The target was an SGNH hydrolase-type esterase domain-containing protein from Lottia gigantea: MTTPRPNPETPKPQRTNTRRRLSLTTSPSSPACKPRRHNNEKDKSKWSIPTLTKPTVIIGSSNISNIPFLHPDTQAESYPGARIQHINTLLSKITPTTIPKKVLFHVGLNNQQESGESIHRRMLELLKLAKSKFPSATLYATQIPYSKELQ

The starting binder was an antibody Fv: VH: QVHLVQSGSELKKPGASVKVSCKASGYSITDLIIKWVRQAPGQGLEWMGWIERELDVIAYAQGFTGRFVFSLDTSVDTAFLEISSLKTEDTGIYYCATASPSSDYPDYESFFYLDVWGRGTLVTVSS VL: QSVLTQPPSASGTPGQSVNISCSGSSSLIRRDNVYWYQQLPGTAPKLLIYRNNKRHSGVPDRFSGSKSDTSASLAISGLRSEDEADYYCATSGSFFSSRLFGGGTKLTVL

Here is the predicted structure of the unmutated complex.
Amino acid sequence: MTTPRPNPETPKPQRTNTRRRLSLTTSPSSPACKPRRHNNEKDKSKWSIPTLTKPTVIIGSSNISNIPFLHPDTQAESYPGARIQHINTLLSKITPTTIPKKVLFHVGLNNQQESGESIHRRMLELLKLAKSKFPSATLYATQIPYSKELQ
Amino acid sequence: QVHLVQSGSELKKPGASVKVSCKASGYSITDLIIKWVRQAPGQGLEWMGWIERELDVIAYAQGFTGRFVFSLDTSVDTAFLEISSLKTEDTGIYYCATASPSSDYPDYESFFYLDVWGRGTLVTVSS
Amino acid sequence: QSVLTQPPSASGTPGQSVNISCSGSSSLIRRDNVYWYQQLPGTAPKLLIYRNNKRHSGVPDRFSGSKSDTSASLAISGLRSEDEADYYCATSGSFFSSRLFGGGTKLTVL
Repeated sequence: MTTPRPNPETPKPQRTNTRRRLSLTTSPSSPACKPRRHNNEKDKSKWSIPTLTKPTVIIGSSNISNIPFLHPDTQAESYPGARIQHINTLLSKITPTTIPKKVLFHVGLNNQQESGESIHRRMLELLKLAKSKFPSATLYATQIPYSKELQ
Repeated sequence: QVHLVQSGSELKKPGASVKVSCKASGYSITDLIIKWVRQAPGQGLEWMGWIERELDVIAYAQGFTGRFVFSLDTSVDTAFLEISSLKTEDTGIYYCATASPSSDYPDYESFFYLDVWGRGTLVTVSS
Repeated sequence: QSVLTQPPSASGTPGQSVNISCSGSSSLIRRDNVYWYQQLPGTAPKLLIYRNNKRHSGVPDRFSGSKSDTSASLAISGLRSEDEADYYCATSGSFFSSRLFGGGTKLTVL
């Protein structure tokens, strides 16, 4: 995106001063590295996934919105209130034009009224669909928050 | 019959890395779901997560989504657990476990039915 | 701290029966399958009971499992000295949570 403005200084002395961060001031030259938070939807079938462009993709519920800074190679899509089956429906609608290398699902907190067996089955269904949509990607299923530990 | 053979004990200093191996025999590791379990000294069992090759899935339990990396090398039927930036609280025994392939239970049960265990690898982290 | 609560210890004499409890919330125990593991001193855990009350192959019938809405129980009848071990319950919700093993019960045979 914007110019790499390294320090133009001679490199010799500035170790501790090498802790100085480049200022990304002025115009918003790069998009904020923050998750996209989609609108709350009563009819969750209206959700869509924007075009996937980054090698790492995170898809999940509202807890993803709390990530303060994303790596520049990461695209994160947060769907407040989403259950596993809602993410499954979202994925069923896409035909990816760029295949990510990594896809991470962070969802299931809103399924906590279901049995572990039911949650497990829903996640396997989602992962099987994800494999068909992203056949070369490594798929990650990270922590479903147990109510206290992830907040 | 599935057997899991784990690498030997490791003694490490804080800040180092360790890589524990878990070799499958009797079945190709591509047919197995490998679970990792930690047991700190005098403590109970903690489920760390699992890795499998059919869907190319890696799943980490809460608390294990940072310095812990699962991987597979299917050419030698071996699963690996790598722990970076070791801390003294990482001291413990690390087990790999799997479900024997069977038609006696639904596919999802294989994640909970841990009937085959490696002997464990002791990792000691001390200064 | 584990979501499933086990007494830290239990004891019995040879020939007696002992029960080891595993308690949790009613939604957790009632809706999920319970598994029991035995860990003999210095060894890896071994599966005893799966899906609440089914014995794994080779497990003697003096080991049995049961569950109610808020707790599960491992019963060992005809207690033997070789039953001295740590016993862990776990639930089918352990897919993502490191805390769905019980804390373990050390059984002493006197």

The site combined a target helix running through E117, H120, L124, L127 and K131, a strand from T138 to T142, and neighboring loops. VH CDR-H2 lay along the strand, CDR-H3 faced the helix, and VL CDR-L1 met the loop at Q112 to S115.

All structures and outcomes here were computed, and none was checked by experiment. Numbering is sequential along each chain, with binder residues marked VH or VL. Each variant was built on and compared with the reference, the best design up to that point.

The first variant was VH L55E + Y108L. VH L55 had rested against target L127, K128 and K131, while VH Y108 had hydrogen-bonded to E117 and touched H120. With these swapped in, the Fv ended up a far weaker predicted binder. No reliable pose emerged. Glutamate might seem suited to the nearby lysines, but it probably covered L127 poorly, and leucine could not replace the tyrosine ring. Either mutation could have been responsible.

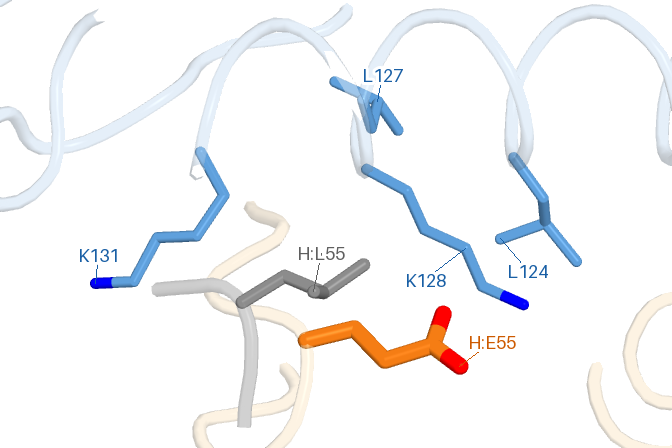
VH L55E, laid onto the earlier pose near target L124, L127, K128 and K131, with the old side chain gray, the new one orange and target residues blue. These views use one predicted model apiece and draw its polar contacts as dashes; the text goes by what most predictions agree on, which may be fewer bonds.

Next came VH D56F, at an aspartate that formed a salt bridge with target K131 and a backbone hydrogen bond with L139. This mutation worsened predicted binding greatly. The backbone bond survived and the ring lay against K131, so the likely cost was the charge pairing, which nonpolar contact did not repay.

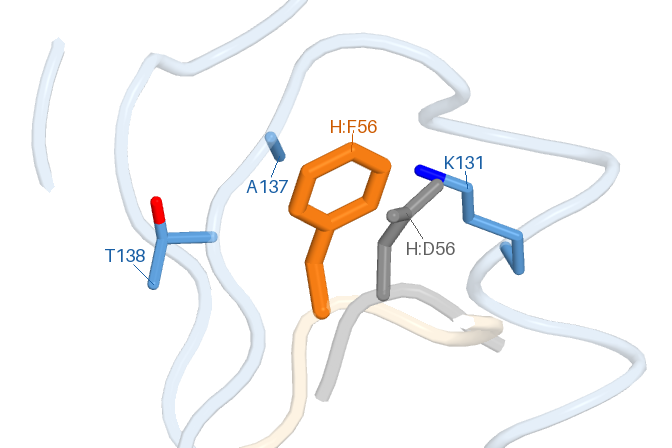
VH D56F beside target K131, A137 and T138.

VH I58F changed a residue whose side chain met target T138 and Y140 and whose backbone hydrogen-bonded to L139 and A141. It severely weakened the modelled interaction, leaving no trustworthy pose. Beta-branched isoleucine suits an extended strand, and a bulkier ring may have kept the backbones from pairing.

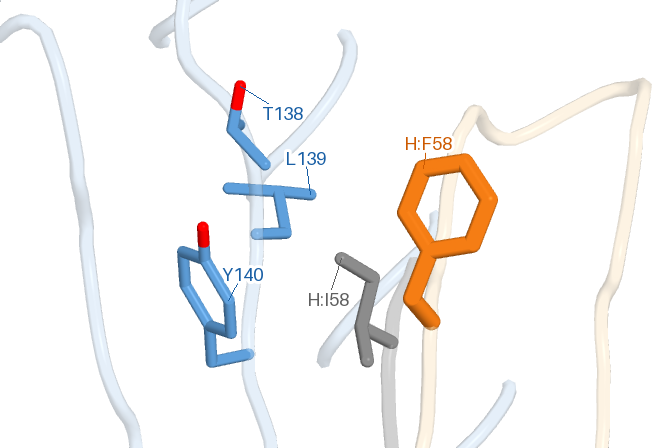
VH I58F beside target T138, L139 and Y140.

The following variant joined VH L55E + Y108R with VL F96L + R99F. Besides the two VH contacts already described, it altered VL F96, which lay against target M123 and A141 to Q143, and VL R99, which had no stable contact. Applied to the reference, the set strongly disfavored predicted binding. The complex could not be placed with confidence, and no single mutation could be blamed, although VH L55E had now appeared in both of the combined variants.

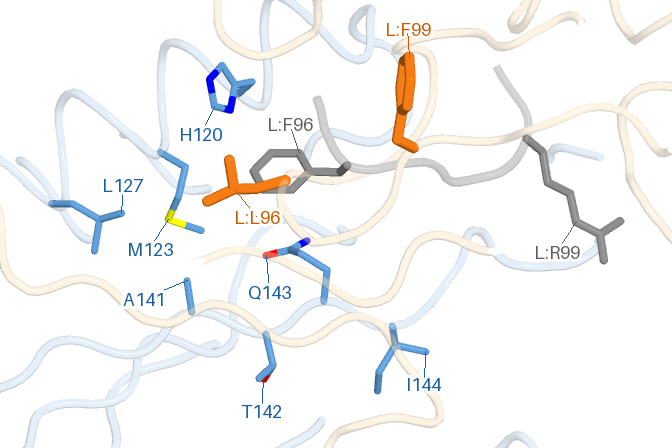
VL F96L + R99F, with target H120, M123, L127 and A141 to I144.

VH F111N replaced a CDR-H3 ring that sat against H120 and L124 of the target helix. The outcome was a loss of predicted binding. The pose moved, and asparagine hydrogen-bonded to H120 but no longer reached L124. A new polar bond was apparently worth less here than nonpolar coverage of the helix.

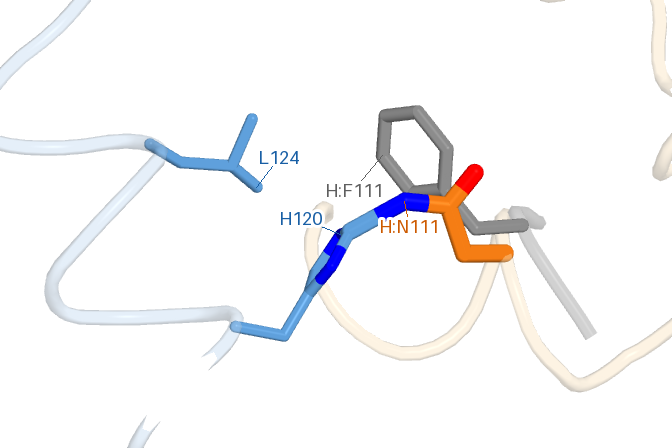
VH F111N beside target H120 and L124.

VH A59F enlarged a small residue that touched target A141. The swap left the Fv a weaker binder in the prediction, even though phenylalanine extended the contact to T142 and Q143. Sitting next to the paired backbone of VH I58, the ring may have crowded the strand. More contact need not mean a better fit.

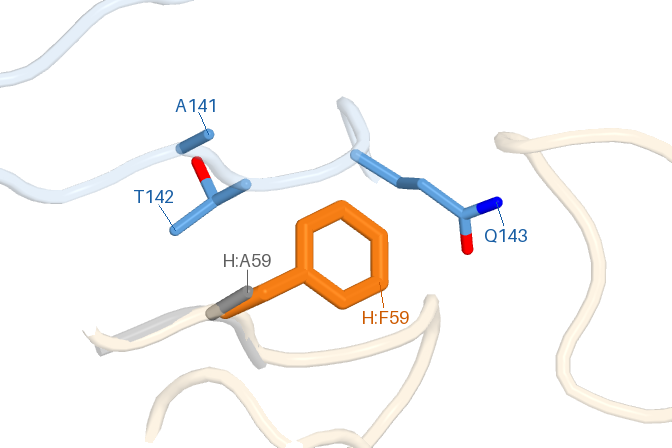
VH A59F beside target A141, T142 and Q143.

Then came VL R99L, at the CDR-L3 arginine with no lasting hold on the target. It improved predicted binding and became the reference. Leucine made no stable contact either, but the pose shifted: VL S97 gained a hydrogen bond to H120, and VL F95 left H120 and M123. The effect was presumably indirect, perhaps through the shape of the loop.

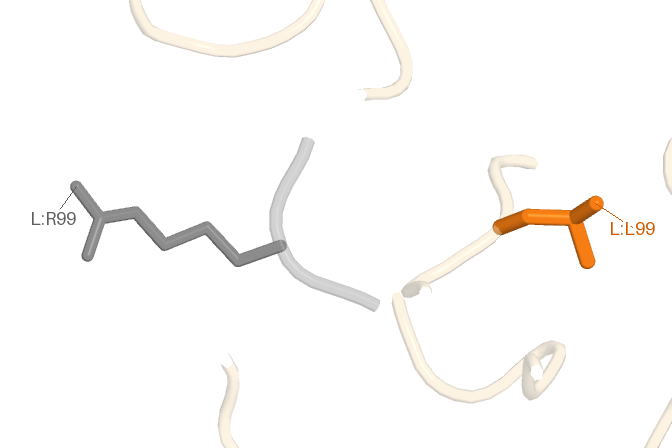
VL R99L, with the old binder laid onto the new pose and no target residue close enough to draw.

VH Y108F was paired with VL S92G. In the new reference, the tyrosine lay against target E117 and H120, and the serine only grazed G116. The pair left the modelled interaction essentially alone and was not kept. Phenylalanine still met E117, glycine brushed G116 and H120, and the bond from VL S97 to H120 disappeared. The hydroxyl of VH Y108 thus seemed dispensable, with the ring perhaps mattering more.

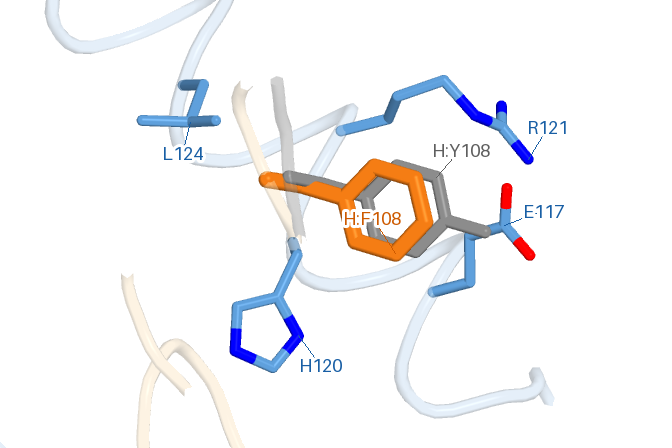
VH Y108F with target E117, H120, R121 and L124.

VH L55Y + VL R31Y changed the leucine against target L127, K128 and K131, and an arginine that hydrogen-bonded to the backbone of Q112 to E114. Together they heavily disfavored computed binding. VH Y55 kept the lysines but lost L127, while VL Y31 merely skimmed S115. The Fv moved and gained contacts with Q143 and I119, evidently too little compensation. Arginine can donate hydrogen bonds to several backbone carbonyls as tyrosine cannot, though the blame could not be divided between the mutations.

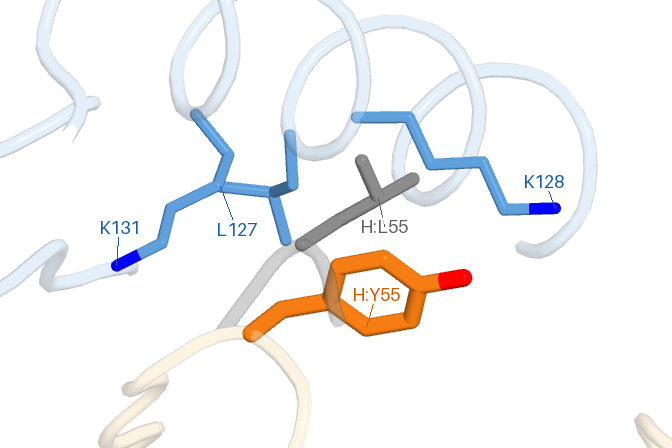
VH L55Y with target L127, K128 and K131.

VH D56Y + VL F96N altered the partner of target K131 and the ring then resting on M123 and A141. The result was a large loss of predicted binding. In a shifted pose, VH Y56 touched T138 but had neither the salt bridge nor the backbone bond to L139, and VH I58 lost T138. VL N96 contacted Q143 instead of its former partners. As with VH D56F, losing the acid was a plausible cause, though the VL mutation may have added to it.

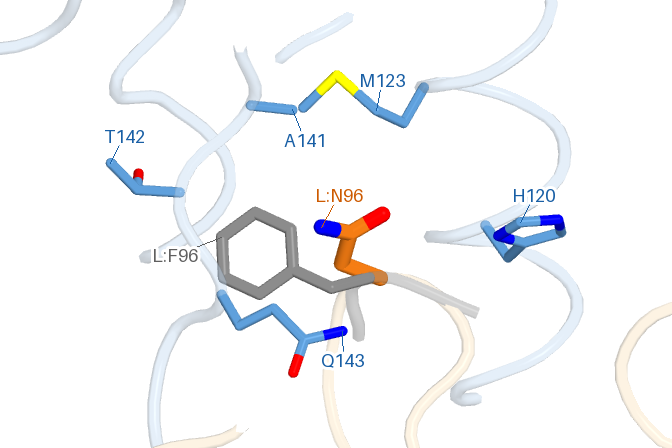
VL F96N, with the old binder laid onto the new pose, near target H120, M123 and A141 to Q143.

VH E54D + V57I made two conservative changes, to a glutamate at the fringe of target K131 and a valine against L127 and L139. With both in place, the Fv was predicted to bind more weakly. The shorter acid had no stable contact, and isoleucine kept L127 but lost L139. This stretch of CDR-H2 seemed sensitive to even one carbon more or less, although neither mutation was tried alone.

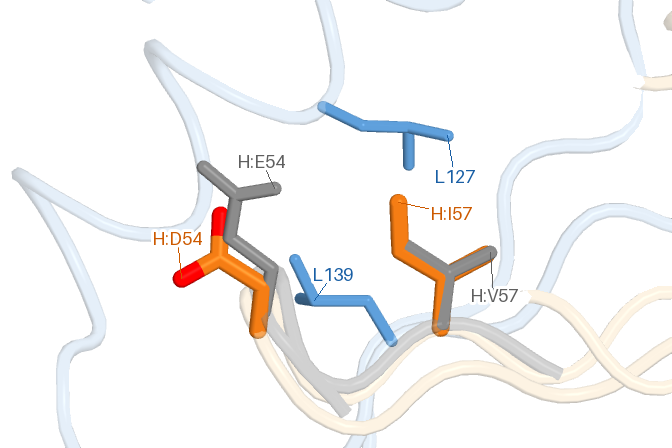
VH E54D + V57I, with the old binder laid onto the new pose, near target L127 and L139.

VL F95S removed a ring that by now lay against target G108 and L109. It left predicted binding about the same, and the reference stayed. Serine made no stable contact, the pose moved, and VL S97 lost its bond to H120. Apparently neither the ring nor that bond was essential in this setting.

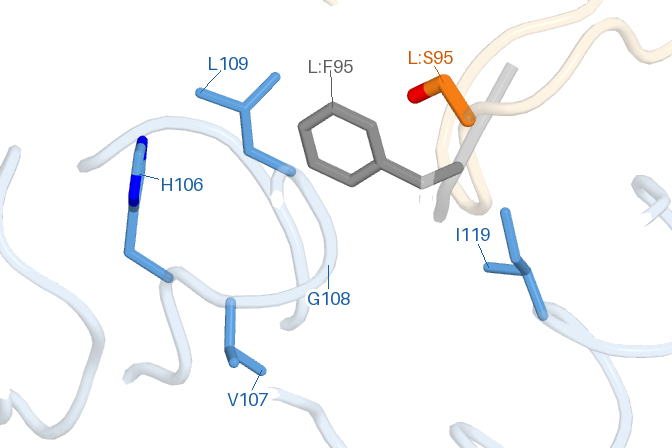
VL F95S with target H106 to L109 and I119.

VL F95S then returned in VH E109Q + VL S92T + S94T + F95S. Of the other old residues, VH E109 and VL S94 had no firm contact, and VL S92 just reached target G116. The combination strengthened the modelled interaction and became the reference. VH Q109 settled against E117, while the three VL residues lightly touched the region around L109, G116 and I119. As the pose shifted, VH D107 formed a salt bridge with K128, VH Y108 reached R121 and VH F112 reached E117, though VL F96 lost M123. Removing a negative charge near E117 may have let CDR-H3 approach, but the gain belonged to the whole set.

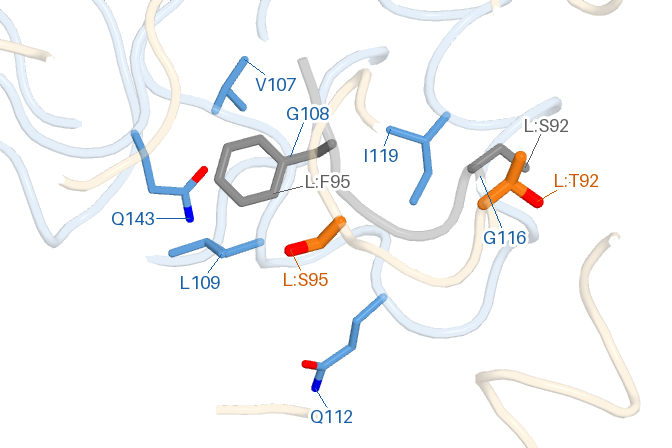
VL S92T + F95S among target V107 to L109, Q112, G116, I119 and Q143.

VL N33Y replaced an asparagine that hydrogen-bonded to target E117 in this reference. Applied there, it sharply disfavored predicted binding. Tyrosine found no stable contact, the pose changed, and VH Q109 and F112 both lost E117. VH Y108 bonded to the E117 backbone but gave up R121. The small amide had probably helped organize the residues around E117, a role for which a ring was too large.

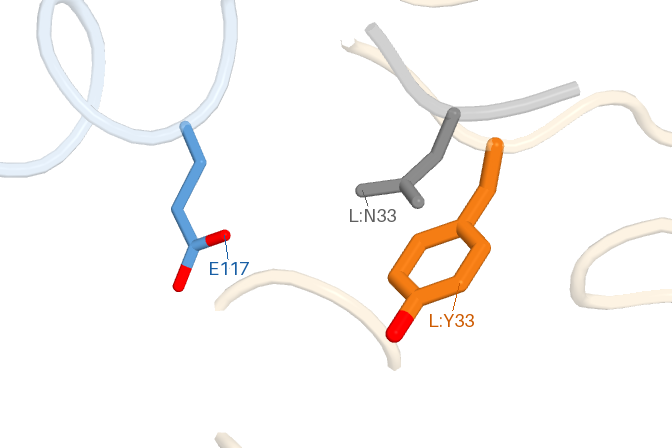
VL N33Y near target E117.

VH I33T + S110N changed residues in CDR-H1 and CDR-H3, neither in steady contact with the target. The outcome was a gain in predicted binding, and both were carried forward. The new side chains also stayed clear, but VL R31 gained a hydrogen bond to the E114 backbone and VL F96 reached H106. Direct contacts at the mutated positions did not explain the gain.

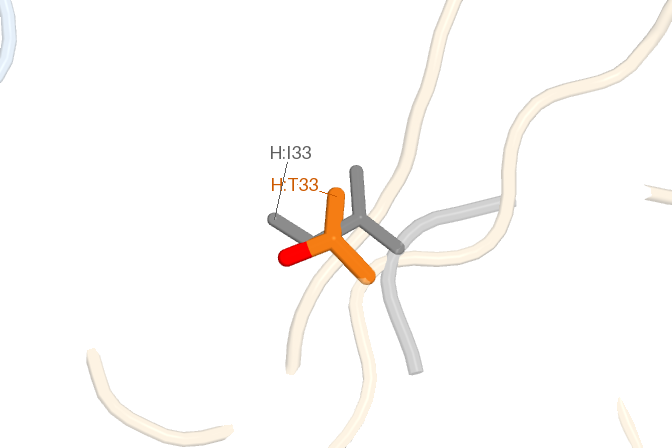
VH I33T, with no target residue close enough to draw.

VH Y108V + VL S97T changed the ring spanning target E117, H120 and R121, and the serine hydrogen-bonded to H120. These swaps produced a far weaker predicted binder. Valine made no stable contact, and threonine ended up skimming A141 to Q143. In the displaced pose, VH W50 lost H120, and VH A59 and Y60 lost contacts with the strand. Loss of the ring fitted the earlier results at VH 108, though that position was never mutated alone.

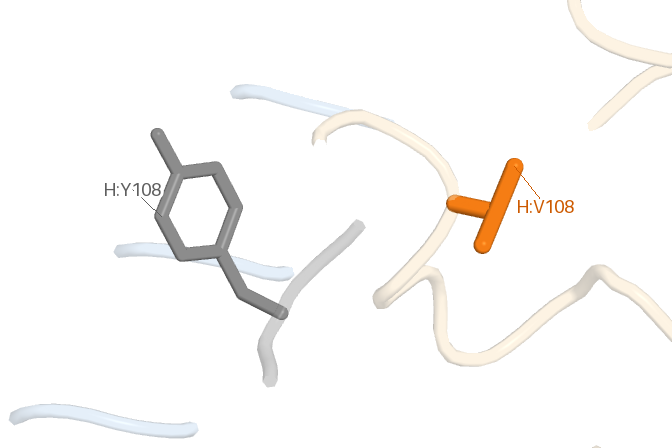
VH Y108V, with the old binder laid onto the new pose and no target residue close enough to draw.

The best design overall carried VH I33T + E109Q + S110N and VL S92T + S94T + F95S + R99L. It had a confidently modelled interface and was predicted to bind far better than the start: VH: QVHLVQSGSELKKPGASVKVSCKASGYSITDLTIKWVRQAPGQGLEWMGWIERELDVIAYAQGFTGRFVFSLDTSVDTAFLEISSLKTEDTGIYYCATASPSSDYPDYQNFFYLDVWGRGTLVTVSS VL: QSVLTQPPSASGTPGQSVNISCSGSSSLIRRDNVYWYQQLPGTAPKLLIYRNNKRHSGVPDRFSGSKSDTSASLAISGLRSEDEADYYCATTGTSFSSLLFGGGTKLTVL

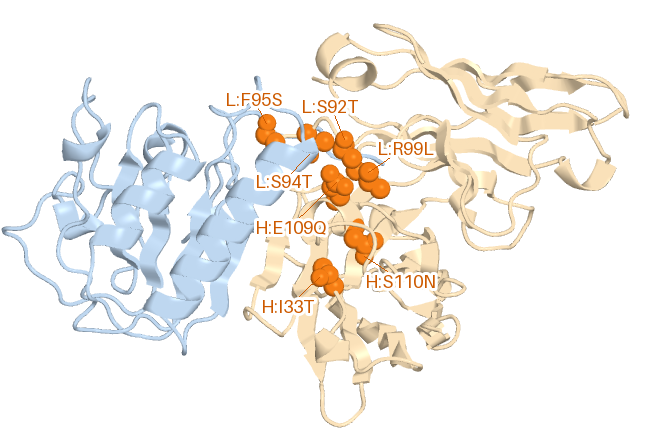
The final complex, with the target pale blue, the binder pale orange and side chains that differ from the start shown as orange spheres.

Along the target strand and the adjoining end of the helix, the predictions favored an intact CDR-H2. That meant an acid at VH 56 for K131, compact nonpolar side chains at VH 55 and 57 for L127, isoleucine at VH 58 with its backbone paired to L139 and A141, and a small residue at VH 59. Every variant that put an aromatic ring in this stretch fared worse.

Around target H120, the predictions favored keeping rings at VH 111 and probably VH 108. E117 was best served by neutral amides at VL 33 and perhaps VH 109, with VL R51 supplying a salt bridge in the final model. VL R31, which held the target loop's backbone, and VL F96 also looked worth keeping, though both were changed only in combinations. The predicted gains came from positions with little or dispensable contact, so the models favored adjusting these while avoiding bulk at VL 33, loss of the K131 charge pair and loss of the rings on the helix.